# Designing a minibinder for a helical face of UvsY

This site on the recombination mediator protein UvsY, from Nitrososphaerota, poses a problem of mixed chemistry. Leucine, isoleucine and phenylalanine lie among acidic and basic side chains, so a binder must cover nonpolar surface while accommodating the charges around it.

Target sequence: MKLEDIQELWHRDSEIDYTELGTESIRIPQIHDKYLKIFTDERIRLKGVEFELSKIVRAKTEYYSGKMSQEELEQRGWEQYLGRLLKNEIAKYIESDDDVIKLKQQLVVLQEKINYLDSVIRMINNRGFQIKNALDWLKFSHGNN

Starting binder, 63 residues: MPSPEELYGENPGEALLAALEEAEEKFGKDPELFEKAIEMLKKAAEERSPELLREIEEYIKSH

Co-folded model of the target and the binder:
């Protein structure tokens, strides 16, 4: 899911019908688990991209150092790197490499989604407390225990 | 009492989170084992399968 899709989903789910607090209270565990699953799905994906980034950084280190085999170059579709780089220069070339940057950009987007979902889950936790207080006030107003 | 599979099937968000956190706790410093666990978790999340969650749990126990 894109961040915009998650935001739209939460915009609809965040509504509370204060004339139906009993029904809204029953919905809380379902809403909580729904967003917990989305949150966990994005965390799983984040870890997957972190592993891909680690692998590409290792491959690019071999590539920019000139140590990558011709067979691996052909498998990856890369042309032999003809530059001669010092060790500290290799790190700079890796940092600016387009394949590395693309994965780092994916991590940024995933982290933004996770941060948003963490905020949503905190709001759901607060929602339960607010509804419980409103229900307790309603019981007290009607003379129920 | 409901089996672990029955409990996890009723609350898939909690079940996936628990499995992810357990894998991270046990394999967080072992990238090969952790990557395998992440691949299994991704499949379990996509298929919404209690059986795949049990396989992950067994994988974590055995390694």
């Amino acid at each position: 899911m894109k961040l915009e899709d998650i935001q739209e989903l939460w915009h609809r789910d965040s509504e509370i019908d204060y004339t139906e607090l009993g029904t809204e209270s029953i919905r809380i565990p379902q809403i909580h688990d729904k967003y917990l699953k989305i949150f966990t799905d994005e965390r799983i994906r984040l870890k997957g991209v972190e592993f891909e980034l680690s692998k590409i950084v290792r491959a690019k280190t071999e590539y920019y150092s000139g140590k990558m085999s011709q067979e691996e170059l052909e498998q990856r579709g890369w042309e032999q790197y003809l530059g001669r780089l010092l060790k500290n220069e290799i790190a700079k070339y890796i940092e600016s490499d387009d394949d590395v940057i693309k994965l780092k950009q994916q991590l940024v987007v995933l982290q933004e989604k996770i941060n948003y979902l963490d905020s949503v889950i905190r709001m759901i936790n607060n929602r339960g407390f607010q509804i419980k207080n409103a229900l307790d006030w309603l019981k007290f107003s009607h003379g129920n225990n | 009492m409901p089996s672990p599979e029955e409990l996890y099937g009723e609350n898939p968000g909690e079940a996936l989170l628990a499995a992810l956190e357990e894998a991270e706790e046990k394999f967080g410093k072992d990238p090969e084992l952790f990557e395998k666990a992440i691949e299994m978790l991704k499949k379990a999340a996509e298929e919404r399968s209690p059986e795949l969650l049990r396989e992950i749990e067994e994988y974590i126990k055995s390694h």

All structures and binding effects here are computed, and none was measured. Each candidate is compared with the baseline, the best design so far, which stays the same unless a change is carried forward.

## Helices 2 and 3 and their surroundings

Problem 1. Binder Leu7, in helix 1, has no lasting contact with the target. What does Leu7 to Arg do?

Solution. Predicted affinity decreases. Arg7 finds no steady partner either, and binder Leu16 loses contact with target Thr40. The effect is probably indirect, through the binder's own packing.

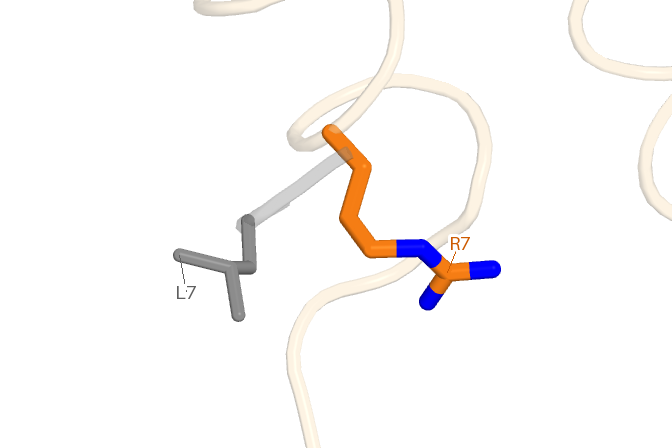
Leu7 to Arg, with the old side chain gray and the new one orange; target residues, blue in other close-ups, are too distant to appear. Each close-up shows one of several predicted models, with close polar atoms joined by dashes; the discussion ignores those that don't recur across predictions.

Problem 2. In binder helix 2, the backbone of Gly13 hydrogen-bonds to target Asp33. How does Gly13 to Phe fare?

Solution. Predicted affinity decreases sharply, and no reliable binding arrangement emerges. So close a backbone approach may leave no room for a ring.

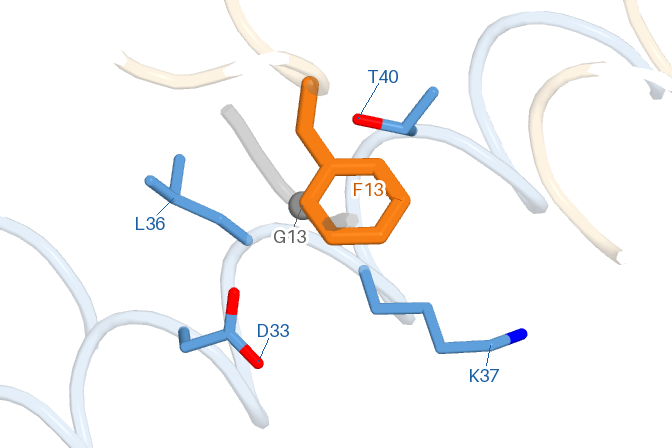
Gly13 to Phe, with target Asp33, Leu36, Lys37 and Thr40.

Problem 3. Binder Phe34 and Glu35, in helix 3, rest against target Phe51, and Glu35 forms a salt bridge with target Lys55. What follows from Phe34 to Ile with Glu35 to Lys?

Solution. The pair is expected to reduce affinity greatly, and the binder cannot be placed with confidence. Altered packing, charge reversal or both could be responsible.

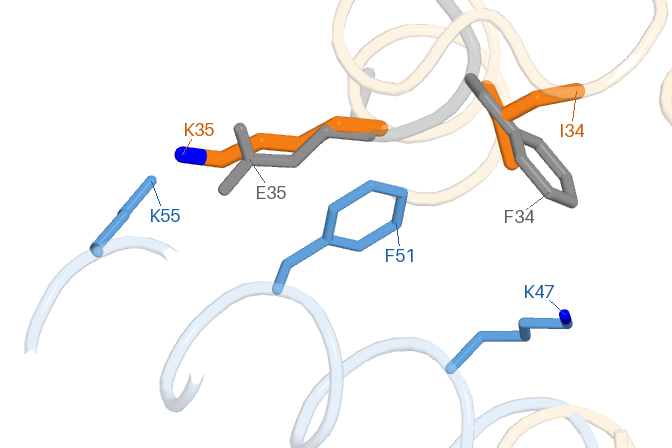
Phe34 to Ile and Glu35 to Lys, overlaid on the earlier pose, with target Lys47, Phe51 and Lys55.

Problem 4. Binder Arg48 lies in a loop near target Lys37, which is also positive. What is the effect of Arg48 to Lys?

Solution. Predicted affinity increases, and Lys48 joins the baseline. It has no persistent target contact. Since the charge is unchanged, the gain may come from holding it farther from Lys37.

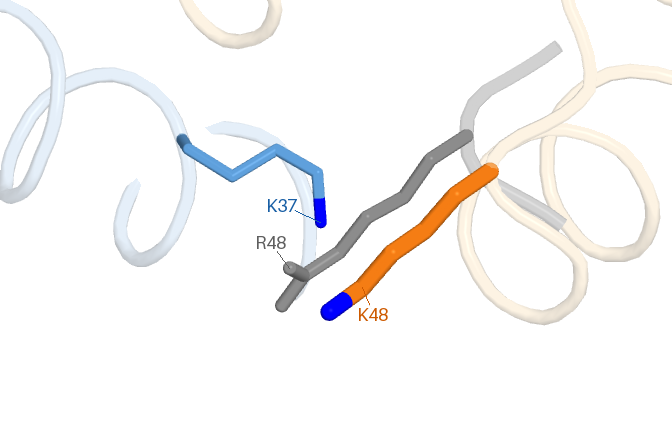
Arg48 to Lys, with target Lys37.

Problem 5. Binder Gly13 still bonds through its backbone to target Asp33. What about Gly13 to Trp?

Solution. This candidate is expected to reduce affinity severely. Its placement is uncertain, as with Phe, again suggesting crowding.

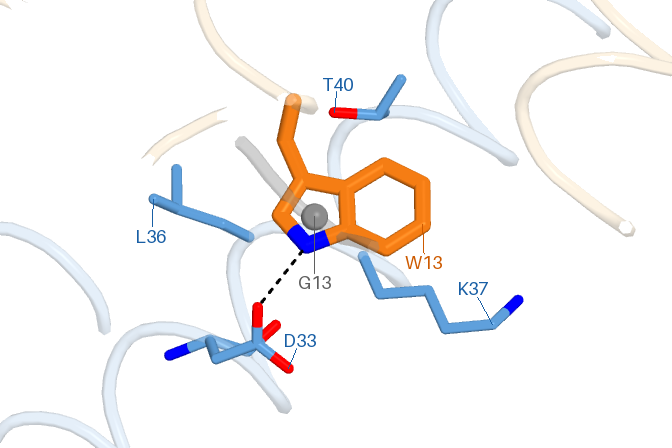
Gly13 to Trp, with target Asp33, Leu36, Lys37 and Thr40.

Problem 6. Binder Glu24, in helix 2, forms a salt bridge with target Arg43. How does Glu24 to Met compare?

Solution. Predicted affinity decreases steeply. Met24 lies against Arg43, and binder Glu21 picks up a salt bridge to that arginine. Apparently neither makes up for losing the carboxylate beside this basic patch.

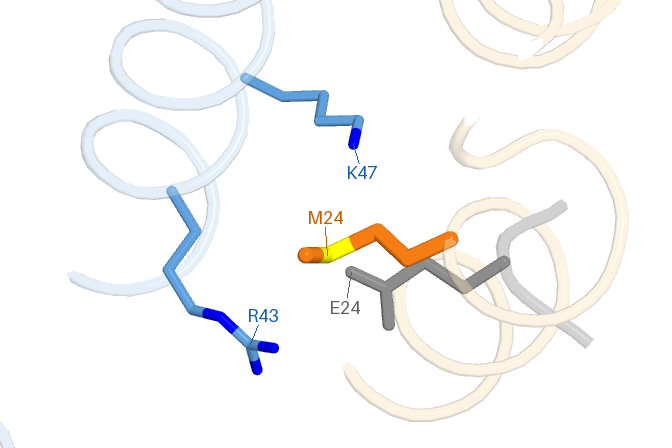
Glu24 to Met, with target Arg43 and Lys47.

Problem 7. Binder Leu17, in helix 2, contacts target Leu36, while binder Phe34 meets target Lys47 and Phe51. What happens with Leu17 to Phe plus Phe34 to Met?

Solution. Together they are expected to enhance affinity, and both are carried forward. Phe17 keeps the Leu36 contact and Met34 keeps Phe51. Binder Glu21 gains a salt bridge to target Arg43, while binder Ile38 loses touch with Phe51. The nonpolar surfaces may fit better, but neither change can be credited alone.

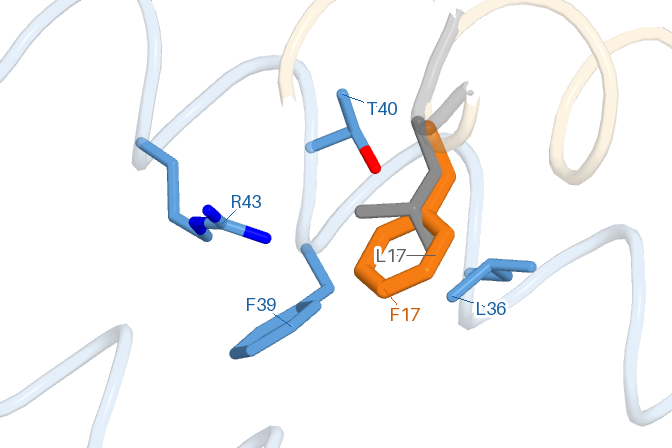
Leu17 to Phe, with target Leu36, Phe39, Thr40 and Arg43.

Problem 8. Binder Glu21, in helix 2, now pairs with target Arg43. What does Glu21 to Asp bring?

Solution. Predicted affinity decreases. Asp21 holds no steady contact, although binder Phe17 gains one with target Phe39. One methylene shorter, aspartate probably cannot reach the arginine well.

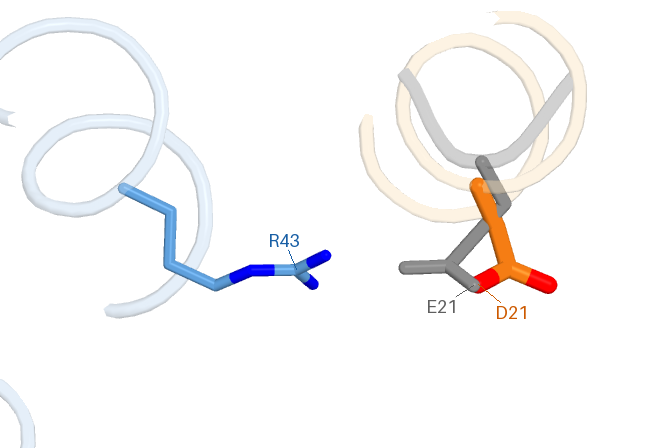
Glu21 to Asp, with target Arg43.

## Toward the ends of the site: target Asp33 and Phe51

Problem 9. Binder Gly9, in helix 1, has no regular target partner. How does Gly9 to Lys perform?

Solution. Predicted affinity is essentially unchanged, so the baseline keeps Gly9. The lysine also lacks a partner and presumably faces solvent.

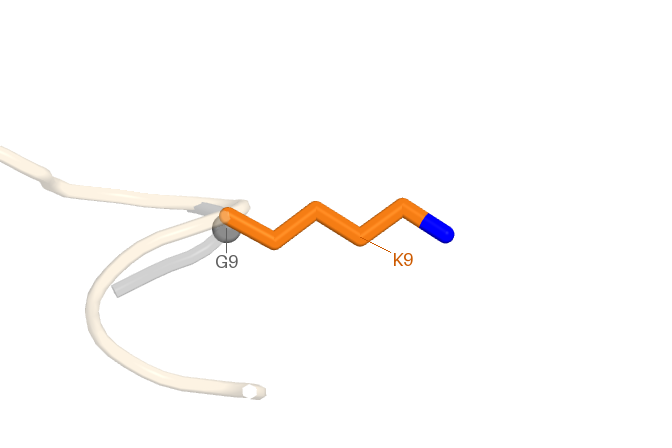
Gly9 to Lys, with no target residue near enough to draw.

Problem 10. Binder Met34 sits against target Phe51. What results from Met34 to Lys?

Solution. There is a large decrease in predicted affinity, with no dependable model of the complex. Phe and Met both offer Phe51 a nonpolar surface, whereas a charged amine is likely costly to bury there.

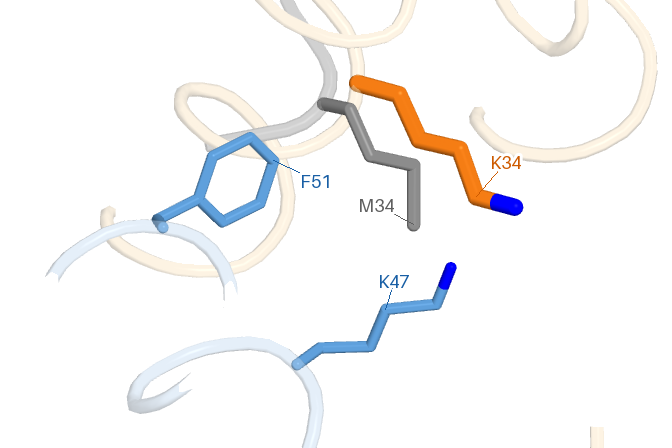
Met34 to Lys, overlaid on the earlier pose, with target Lys47 and Phe51.

Problem 11. Binder Leu16, in helix 2, touches target Lys37 and Thr40, and binder Met34 touches target Phe51. What about Leu16 to Phe with Met34 to Gln?

Solution. The combination is expected to reduce affinity greatly and leaves the binder's position unresolved. Bulk at position 16 and polarity at position 34 are both plausible causes.

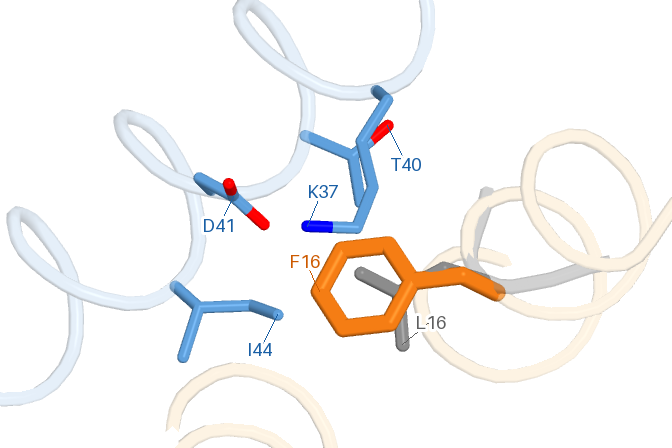
Leu16 to Phe, overlaid on the earlier pose, with target Lys37, Thr40, Asp41 and Ile44.

Problem 12. Binder Asn11, in a loop, contacts target Asp33. Binder Glu24 forms salt bridges with target Arg43 and Lys47 and lies along the latter. How do Asn11 to Arg and Glu24 to Trp fare together?

Solution. Predicted affinity decreases sharply. Arg11 only grazes target Pro29 and Asp33, and Trp24 hardly reaches Lys47. Lost salt bridges would fit the Met24 result, though Arg11 may contribute.

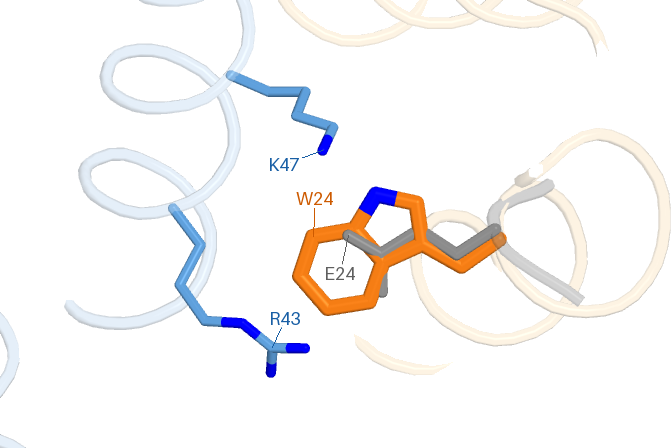
Glu24 to Trp, with target Arg43 and Lys47.

Problem 13. Binder Pro31, in helix 3, just brushes target Phe51. What does Pro31 to Ile do?

Solution. It is expected to reduce affinity. Binder Ile31 and Ile38 now both contact Phe51, but binder Leu20 loses target Ile44. Extra packing at one end may shift the binder at the center's expense.

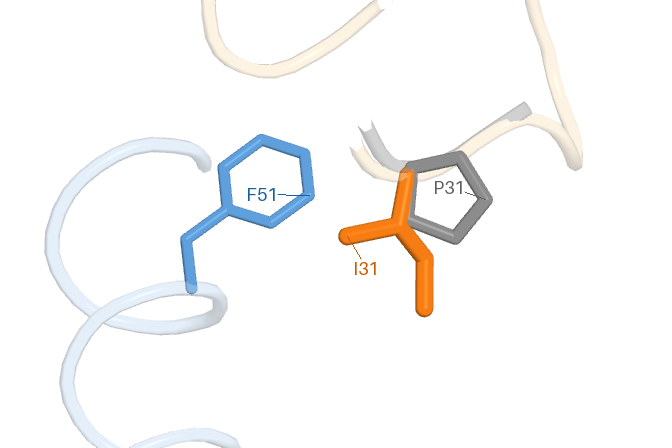
Pro31 to Ile, with target Phe51.

Problem 14. At the start of binder helix 2, Pro12 lightly touches target Asp33 and Lys37, and binder Gly13 hydrogen-bonds to Asp33. What follows from Pro12 to Phe with Gly13 to Leu?

Solution. Predicted affinity decreases greatly, and no convincing complex forms in the model. Crowding at position 13 would match the earlier Phe and Trp candidates, but losing the proline could matter too.

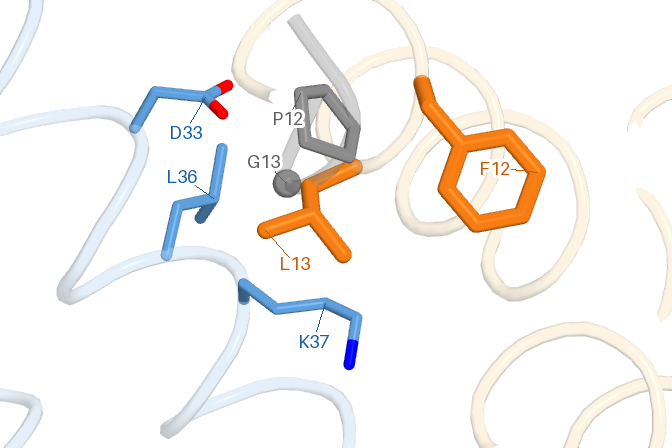
Pro12 to Phe and Gly13 to Leu, overlaid on the earlier pose, with target Asp33, Leu36 and Lys37.

## The nonpolar face, its rim and helix 4

Problem 15. Binder Phe17 leans on target Leu36. How does Phe17 to Val compare?

Solution. Valine is expected to reduce affinity severely, and the binding geometry becomes uncertain. Shorter than either Leu or Phe, it may fall short of Leu36, and its beta branching suits helices less well.

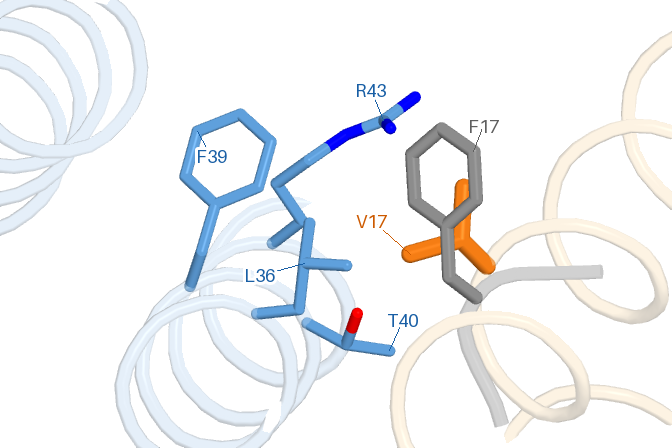
Phe17 to Val, with target Leu36, Phe39, Thr40 and Arg43.

Problem 16. Binder Leu53, in helix 4, makes no sustained target contact. What is the effect of Leu53 to Phe?

Solution. Predicted affinity increases, and Phe53 enters the baseline. It has no steady target contact either, but binder Pro12 now settles against target Lys37. The contacts do not fully explain the gain, which may reflect internal packing.

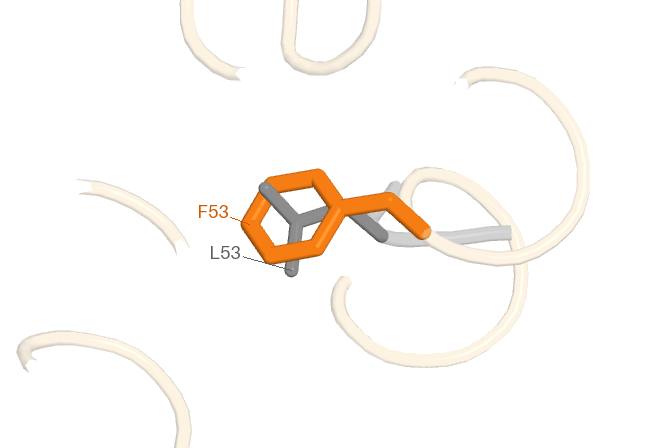
Leu53 to Phe, with no target residue close enough to show.

Problem 17. Binder Leu16 lies against target Lys37 and Thr40. What happens with Leu16 to Tyr?

Solution. Predicted affinity decreases steeply, with no trustworthy placement of the binder. The ring may be too large for this spot, consistent with the candidate containing Phe16.

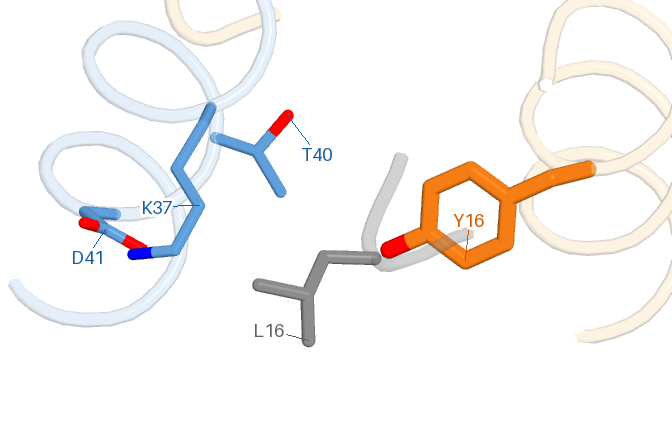
Leu16 to Tyr, overlaid on the earlier pose, with target Lys37, Thr40 and Asp41.

Problem 18. Binder Glu35 contacts target Phe51 and pairs with target Lys55. What does Glu35 to Lys do alone?

Solution. It is expected to reduce affinity. Lys35 keeps the Phe51 contact but brings a positive charge near Lys55, probably turning attraction into repulsion. Binder Ile38 gains contact with Phe51, and binder Leu20 loses target Ile44. The milder loss than in Problem 3 suggests that Ile34 contributed there, although the baselines differ.

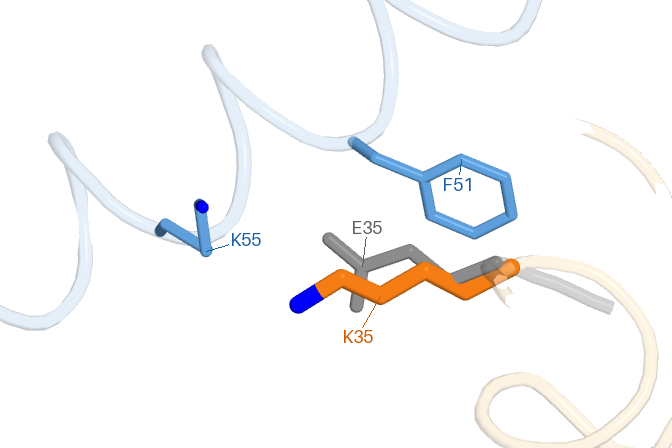
Glu35 to Lys, with target Phe51 and Lys55.

## The whole interface

The best design is the candidate from Problem 16: MPSPEELYGENPGEALFAALEEAEEKFGKDPELMEKAIEMLKKAAEEKSPELFREIEEYIKSH

It carries Leu17 to Phe, Phe34 to Met, Arg48 to Lys and Leu53 to Phe. Its predicted affinity is far higher than the starting binder's, and its interface is modelled with confidence.

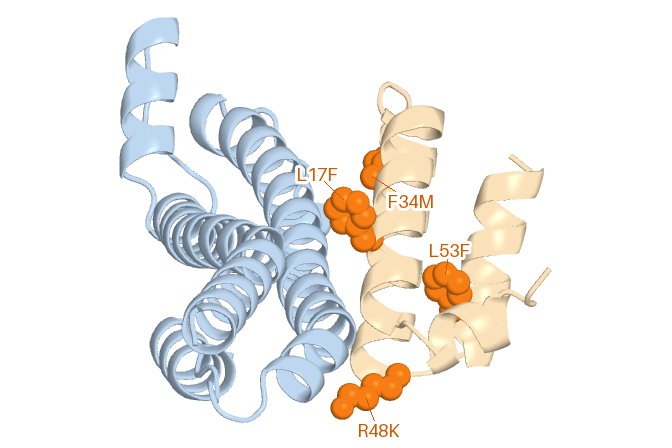
The final complex, with the target pale blue, the binder pale orange and side chains that differ from the start as orange spheres.

The predictions favor an interface carried by binder helices 2 and 3. At one end, they favor Gly13, whose backbone, like that of binder Glu14, hydrogen-bonds to target Asp33. Along the face, they favor nonpolar side chains of suitable size: Leu16 against target Lys37 and Thr40, Phe or Leu at position 17 against target Leu36, and Met or Phe at position 34 against target Phe51. Binder Leu20, Leu41 and Lys42 cover target Ile44, and binder Ile38 meets target Lys47, though none of these was varied.

Beside this strip, the predictions favor binder glutamates: Glu21 for target Arg43, Glu24 for Arg43 and Lys47, and Glu35 for Lys55. Elsewhere in the binder, they prefer Leu7, Pro31, Lys48 and Phe53 to the alternatives tried. They disfavor bulk at position 13, aromatic rings at 16, valine at 17, lysine at 34, and shortening, neutralizing or reversing the acids that face the target's basic residues.